# Design review: a 63-residue minibinder on an NAD(P)-binding oxidoreductase

## The two chains

The target is an NAD(P)-binding oxidoreductase from Actinomycetes, and the sequence here may be one domain of it.

Target: MILAIRSMDAAKEAGVDRYVMVSYLRARAGHGVATDDPFYPYIESKKAADEHLRGSGLDYTILAPDVLSLDEPTGRIDRVIVPADRTTVPRADVAAVAAAVLTDPTTIGRTIGFRAGGTPIAEAIHG

Starting binder: RWVLDIIKALVARLKPILESSTKNSRVYFLPEDPPTRLRLITEQDEETGMGVLIITLEKVPPN

Here is the predicted structure of the unmutated complex.
Amino acid sequence: MILAIRSMDAAKEAGVDRYVMVSYLRARAGHGVATDDPFYPYIESKKAADEHLRGSGLDYTILAPDVLSLDEPTGRIDRVIVPADRTTVPRADVAAVAAAVLTDPTTIGRTIGFRAGGTPIAEAIHG
Amino acid sequence: RWVLDIIKALVARLKPILESSTKNSRVYFLPEDPPTRLRLITEQDEETGMGVLIITLEKVPPN
């Protein structure tokens, strides 16, 4: 996560117009991780990176897909927080979501957790 | 690995022109008006194996 913070600083200096971060949904949730868990520092560093991004002034979106699958893309997702059972999303649909947020300014400043679902991507991400 | 799969699919959708590549980054040109630079930056935590893909757009000044 240290490299992500450095890339945010470099993006600010370069005058980047749009910044999208893709990371695994459940790695971001962090719920249930005890302070003595060996992954606790990792979860805390992700929280710090998210806070840095929110304070950066960048036009950013955070994409958090659930488990990536090799299934054929459907063009349809559901937005989720963290479902109890693991869900999947085709990797090509993650790419489609990324392409869609790059051109939709209503997604600026949002964290979008998602998995395969029934809503067209452009509709599901739009705010 | 999932990062590379997503990069492949994103490139197939956007059809950008590769400008440069390093181990952890790829820089592409999108022939828009104004022209746009697409950067794909990867990071993977070696302890957890969890990865991050960072995607940026910036306008290329006409200079």

The structures and the verdicts below all come from computation; nobody measured an affinity, and whether any of these designs really binds is unknown.

## The site

The target offers three kinds of surface. One is a helix rich in alanine, running from Arg91 to Thr103. The second is a strand, Asp17 to Val22, whose backbone can pair with a strand from the binder. The third is a patch around Leu3, Ala4 and Tyr42.

In the starting model, the binder's helix 1 lay on the alanine-rich helix, with Asp5 in a salt bridge with Arg91. Its strand 4 paired with the target strand through the backbones of Leu53, Ile55 and Leu57.

## Strand 4 beside Asp17 to Val22

The first round combined T42S, L57K and E58Q. Thr42 had no steady contact with the target. Leu57 lay against Arg18 and Leu102, with its backbone bonded to Asp17 and Arg18, and Glu58 rested on Val16. The triple swap came out ahead in the prediction, and all three changes were carried forward. Lys57 kept the backbone pairing and the contact with Leu102, while the side chain of Gln58 gained a hydrogen bond to the backbone of Ala14. That bond may have helped, since a neutral amide suits exposed backbone, but the round doesn't separate the three swaps.

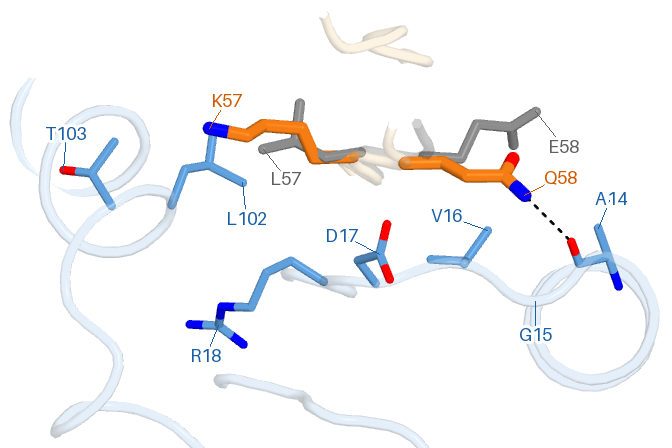
Old side chains in gray and new ones in orange for L57K and E58Q, with the target's Ala14, Val16, Asp17, Arg18 and Leu102 among the residues in blue. The close-ups each come from a single predicted structure, whose polar contacts are dashed; only those that persist from model to model count as bonds in the text.

The next round joined D5N, L10A and L53N. Asp5 held the salt bridge with Arg91, Leu10 sat on Ala95 and Ala99, and Leu53 covered Val22 while pairing with its backbone. The variant was a far poorer predicted binder, and the best design so far stayed in place. The model settled on no reliable placement, so there are no new contacts to read. A loss of charge and of greasy bulk together is a plausible cause, with no way to divide the blame.

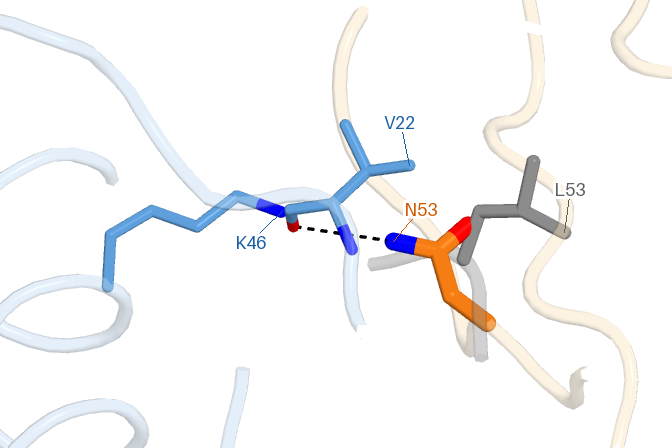
Close-up of L53N with the target's Val22 and Lys46.

## Helix 1 on the alanine-rich helix

L10Y came with L38M. Leu10 sat on Ala95 and Ala99, and Leu38 made only slight contact with Leu102. By the model, this pair was less likely to bind, and it was dropped. Tyr10 reached more of the helix, touching Ala95, Ala98, Ala99 and Leu102, but Arg13 lost Ala99, Ile55 lost Leu102, and Met38 touched nothing steadily. Perhaps the larger ring crowded its neighbors.

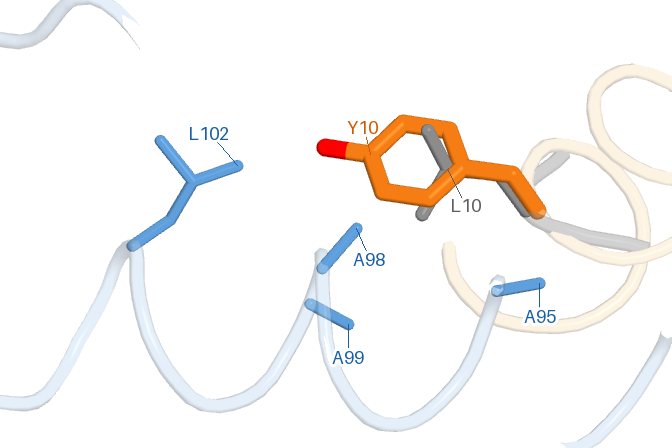
Close-up of L10Y with the target's Ala95, Ala98, Ala99 and Leu102.

Another round put L10I with L14M, again starting from Leu10 on Ala95 and Ala99, with Leu14 on Ala99. The prediction barely moved, so neither swap was kept. Ile10 held Ala95 alone, while Met14 touched both Ala99 and Leu102. All four side chains are hydrophobic and of similar size, which probably explains the near tie.

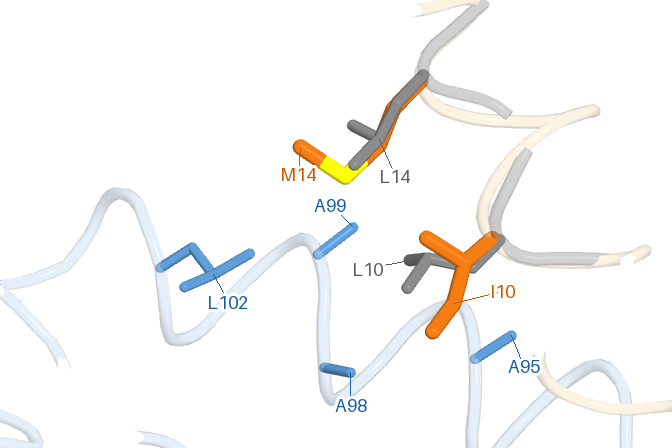
Close-up of L10I and L14M with the target's Ala95, Ala98, Ala99 and Leu102.

A9E and K15P followed. Ala9 sat against Ala92, and Lys15 had no steady contact. The pair was predicted to weaken binding and went no further. Glu9 still met Ala92, and Pro15 touched nothing, but nearby Trp2 lost Arg91, Leu10 lost Ala95 and Arg13 lost Ala99. A bulkier, charged side chain may suit this alanine surface badly, though the proline could also have contributed.

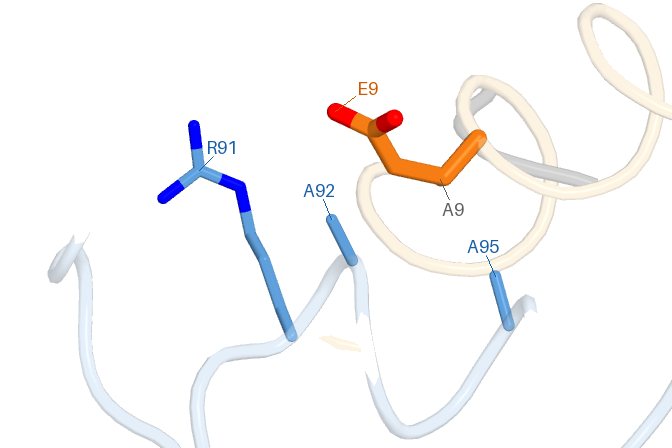
Close-up of A9E with the target's Arg91, Ala92 and Ala95.

## Strand 4 near Leu3 and Tyr42

V52I was tried alone. Val52 made only light contact with Ala4. The swap gave a better predicted binder, and Ile52 joined the best design so far. The new side chain rested on Leu3. Since nothing else changed, the gain belongs to this swap, probably because the slightly larger hydrophobic group fills more of a greasy spot.

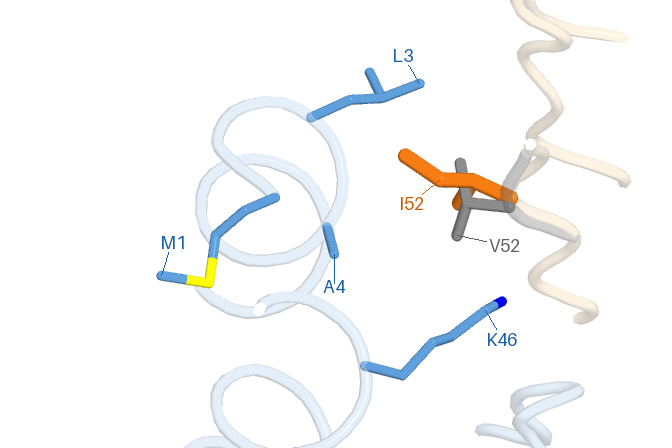
Close-up of V52I with the target's Met1, Leu3, Ala4 and Lys46.

Three swaps then came together: D5I, M50R and K59Y. Asp5 was in its salt bridge with Arg91, Met50 lay on Tyr42, and the backbone of Lys59 bonded to Asp17. The result fell far behind in the prediction and was set aside. The binder moved to a different placement in which none of the three new residues held a steady contact, and Leu10, Leu14 and Ile52 lost theirs as well. Losing the negative charge opposite Arg91 is one likely contributor among three.

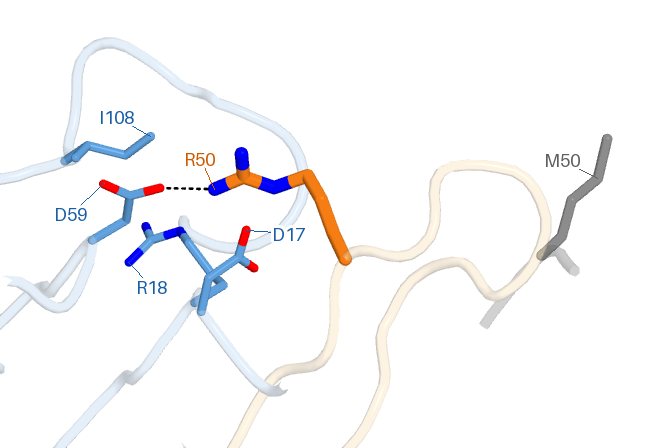
Close-up of M50R, the old binder laid onto the new pose, with the target's Asp17, Arg18, Asp59 and Ile108.

I52M was paired with Q58N. Ile52 sat on Leu3, and Gln58 used its side chain to bond the backbone of Ala14 and Gly15 while resting on Val16. This was a poorer predicted binder, so Ile52 and Gln58 remained. Met52 touched both Leu3 and Ala4, but Asn58 lost the hydrogen bonds and kept only faint contact with Val16 and Asp17. Asparagine is shorter than glutamine, which may be why, although the methionine can't be cleared.

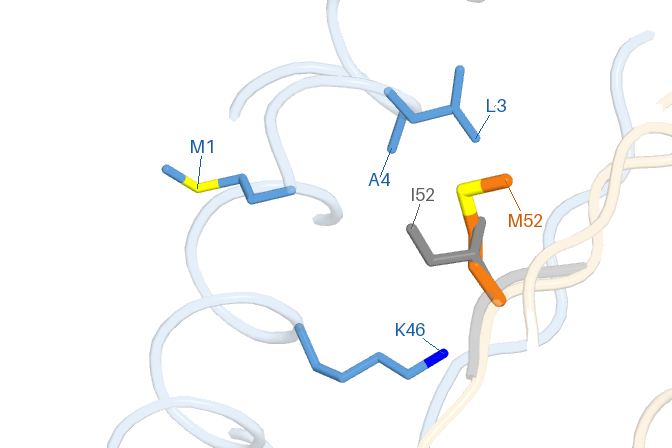
Close-up of I52M with the target's Met1, Leu3, Ala4 and Lys46.

## Helix 1 from Trp2 to Arg13

W2Y was combined with R13L. Trp2 covered Val22, Leu68 and Arg91, and Arg13 lay along Ala96 and Ala99. The model rated the pair much less likely to bind, and both original residues stayed. Tyr2 kept only a faint touch on Leu68, and Leu13 sat on Ala95 and Ala96. The whole placement shifted, costing Ile41, Met50 and Ile54 contacts at the far side. Tyrosine is smaller than tryptophan and may simply cover too little here, but Arg13 changed too.

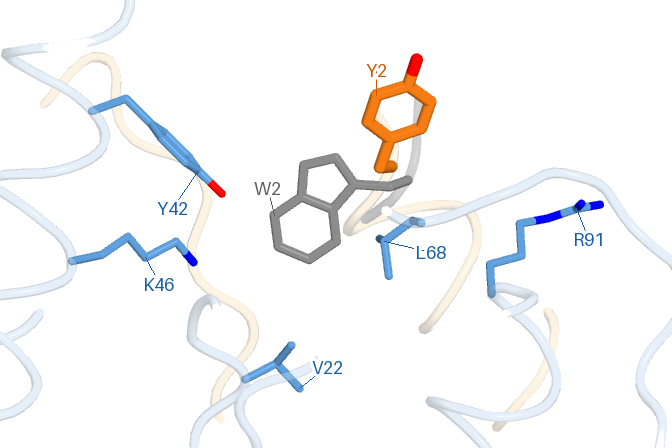
Close-up of W2Y with the target's Val22, Tyr42, Lys46, Leu68 and Arg91.

D5E and I6R changed two neighbors. Asp5 was bridged to Arg91, and Ile6 lay on Arg91, Val94 and Ala95. The prediction was far worse, and the best design so far was unchanged. Glu5 had no steady contact despite keeping the charge, and Arg6 met only Ala92. Val3 took over the surface Ile6 had covered, while Trp2 came away from Val22 and Leu68. A positive charge at position 6, close to Arg91 and greasy surface, is a likely problem.

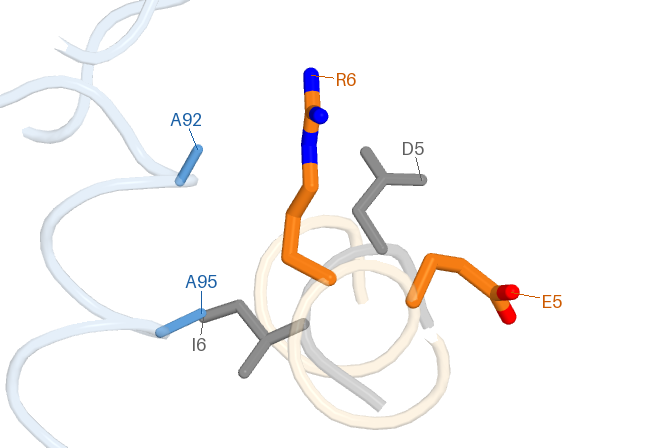
Close-up of I6R and D5E, the old binder laid onto the new pose, with the target's Ala92 and Ala95.

A9M, R13Q and I54P made up the next round. Ala9 met Ala92, Arg13 met Ala96 and Ala99, and Ile54 on strand 4 sat among Ala4, Tyr19 and Met21. Binding was predicted to weaken greatly, and none of the three was kept. No trustworthy placement emerged, so the new contacts are unknown. Proline is a poor fit in a paired strand because its backbone has no N–H to offer, so I54P is a reasonable suspect, but the others weren't tested apart.

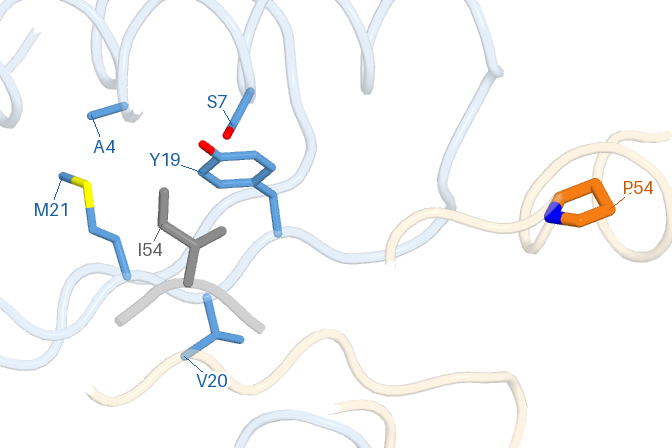
Close-up of I54P, the variant laid onto the earlier design's pose, with the target's Ala4, Ser7, Tyr19, Val20 and Met21.

## Around Tyr42 and Tyr19

L4D came with M50E. Leu4, on helix 1, had no steady contact with the target, and Met50 lay on Tyr42. The pair was predicted to strengthen binding, and both swaps were carried forward. Asp4 still touched nothing, and Glu50 stayed on Tyr42. The listed contacts hardly changed, so they don't explain the gain or show which swap mattered.

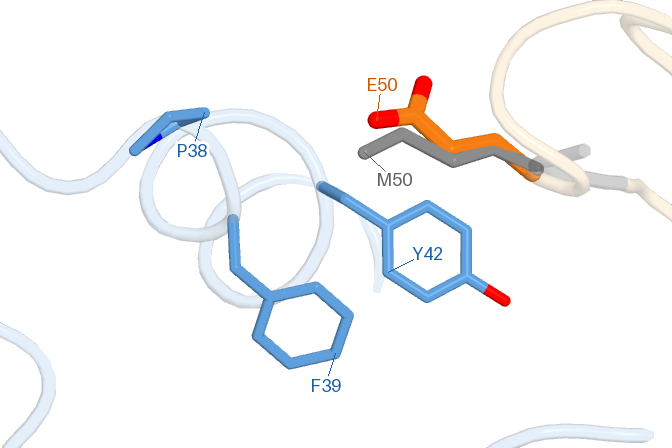
Close-up of M50E with the target's Pro38, Phe39 and Tyr42.

D5G, E43Y and I54N were then changed together. Asp5 held Arg91, Glu43 rested on Leu3, and Ile54 sat among Ala4, Tyr19 and Met21. The trio came out behind in the prediction and was discarded. Gly5 only grazed Arg91, and Tyr43 remained on Leu3. Asn54 formed a hydrogen bond with Tyr19 but lost Ala4 and Met21. Glu50 also gained hydrogen bonds, to Ser45 and the backbone of Met1. These apparently didn't repay the lost salt bridge and hydrophobic contact.

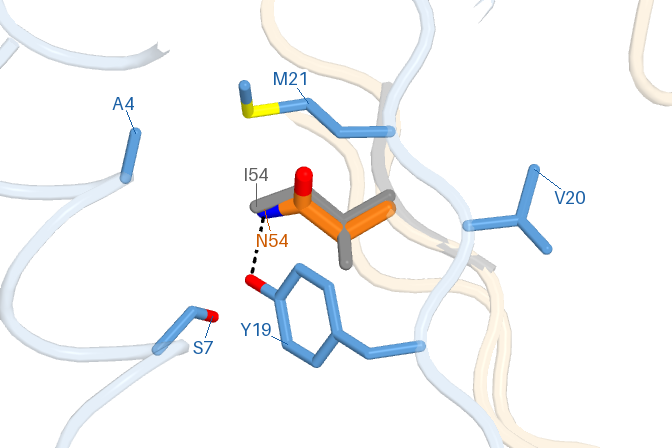
Close-up of I54N with the target's Ala4, Ser7, Tyr19, Val20 and Met21.

## The chain start, and residues facing away

R1G was joined by N24T. Arg1 lightly touched the target's Arg91, and Asn24 lay against Leu3. Together they made a better predicted binder, and both were kept. Gly1 still grazed Arg91, Thr24 let go of Leu3, and the backbone of Gly51 gained a hydrogen bond to Tyr42. Removing a positive charge beside Arg91 may have helped, but N24T came with it.

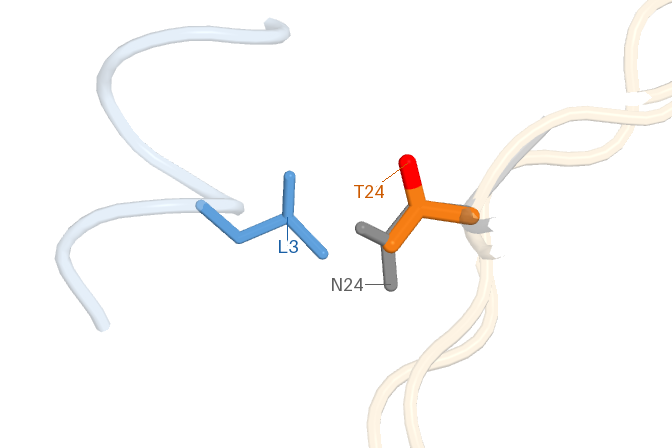
Close-up of N24T with the target's Leu3.

R13L returned, now with L38F and L53T. Arg13 lay on Ala96 and Ala99, Leu38 just reached Leu102, and Leu53 both covered Val22 and paired with its backbone. The combination landed far behind in the prediction, and the best design so far held. Again there was no dependable placement to inspect. Threonine is shorter and more polar than leucine, a probable handicap against Val22, though three changes share the result.

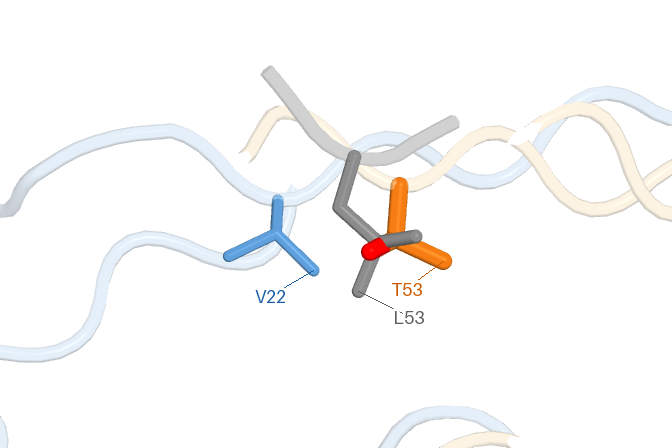
Close-up of L53T with the target's Val22.

L18F was a single swap on strand 1, where Leu18 had no steady contact with the target. The prediction stayed about level, and Leu18 was retained. Phe18 touched nothing either, although Thr24 regained Leu3. With the residue away from the interface, a small effect is unsurprising.

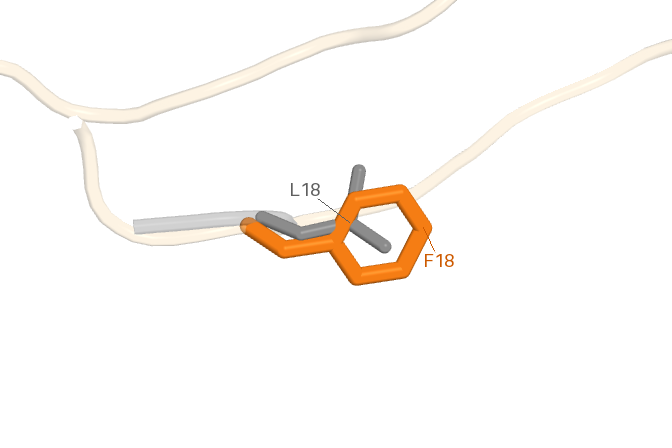
Close-up of L18F, with no target residue near enough to be drawn.

G1S, also alone, changed a residue that only grazed Arg91. It made no real difference to the predicted binding, and Gly1 stayed. Ser1 kept the same light touch, while Gly51 lost its hydrogen bond to Tyr42. Both residues are small and uncharged, which fits the even result.

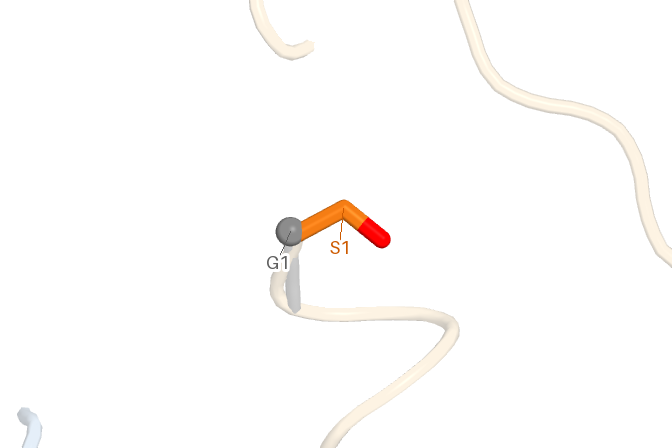
Close-up of G1S, with no target residue near enough to be drawn.

R26E and E47K reversed two charges at positions without steady target contacts. The model saw the pair as roughly equal to the best design so far, and neither was adopted. Glu26 and Lys47 made no steady contact either, so the interface gave little reason for a change.

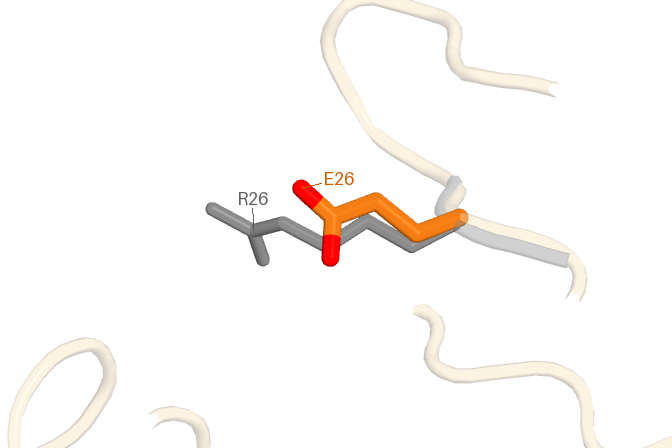
Close-up of R26E, with no target residue near enough to be drawn.

S25T changed another strand 2 residue with no steady target contact. Predicted binding was essentially the same, and Ser25 remained. Thr25 also stayed clear of the target, and the two side chains are chemically alike.

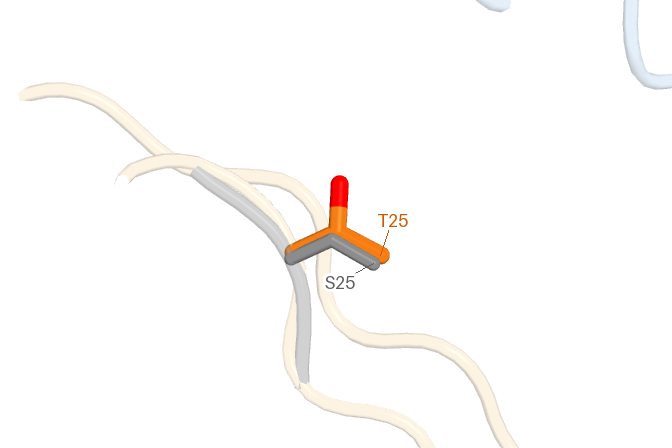
Close-up of S25T, with no target residue near enough to be drawn.

## The final design

The overall best was the design carrying R1G, L4D, N24T, T42S, M50E, V52I, L57K and E58Q. It is a far better predicted binder than the starting one, and its interface is modelled with confidence.

Final binder: GWVDDIIKALVARLKPILESSTKTSRVYFLPEDPPTRLRLISEQDEETGEGILIITKQKVPPN

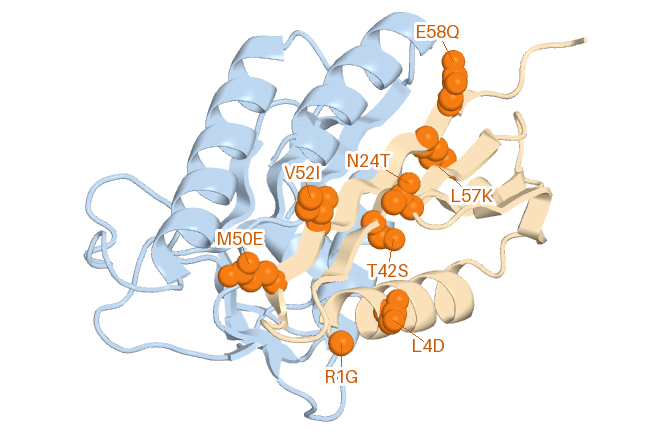
The whole final complex, with the target in pale blue, the binder in pale orange, and the side chains that differ from the start as orange spheres.

## What this target wants from a binder

On helix 1, the predictions favor Asp5 opposite Arg91. Asparagine, isoleucine, glutamate and glycine all appeared there in losing rounds, always with other swaps, so the case is strong but not isolated. Trp2 and Ile6 supply hydrophobic cover, and their replacements fared badly, also in company. Position 9 appears to want something as small as alanine. Position 10 suits a medium-sized hydrophobic residue, with leucine and isoleucine close to interchangeable. Arg13 is best kept, since every round that replaced it fell far behind, though none tested it alone.

On strand 4, the predictions favor hydrophobic side chains at 53 and 54, facing Val22 and the Ala4, Tyr19 and Met21 pocket. Polar residues and proline are best avoided there. Isoleucine at 52 has the clearest support, because it won alone. Gln58 looks useful for its side-chain bonds to the backbone of Ala14 and Gly15, and the shorter asparagine lost them. Lys57 and Glu50 are compatible with strong predictions, but their own contributions are unproven.

At the chain start, a small uncharged residue near Arg91 is a sensible choice. Positions 18, 25, 26 and 47, which lack steady target contact, offered no predicted gain from the swaps tried. The predictions favor spending effort on the helix 1 face and strand 4, changing one residue at a time where rounds so far have left the credit shared.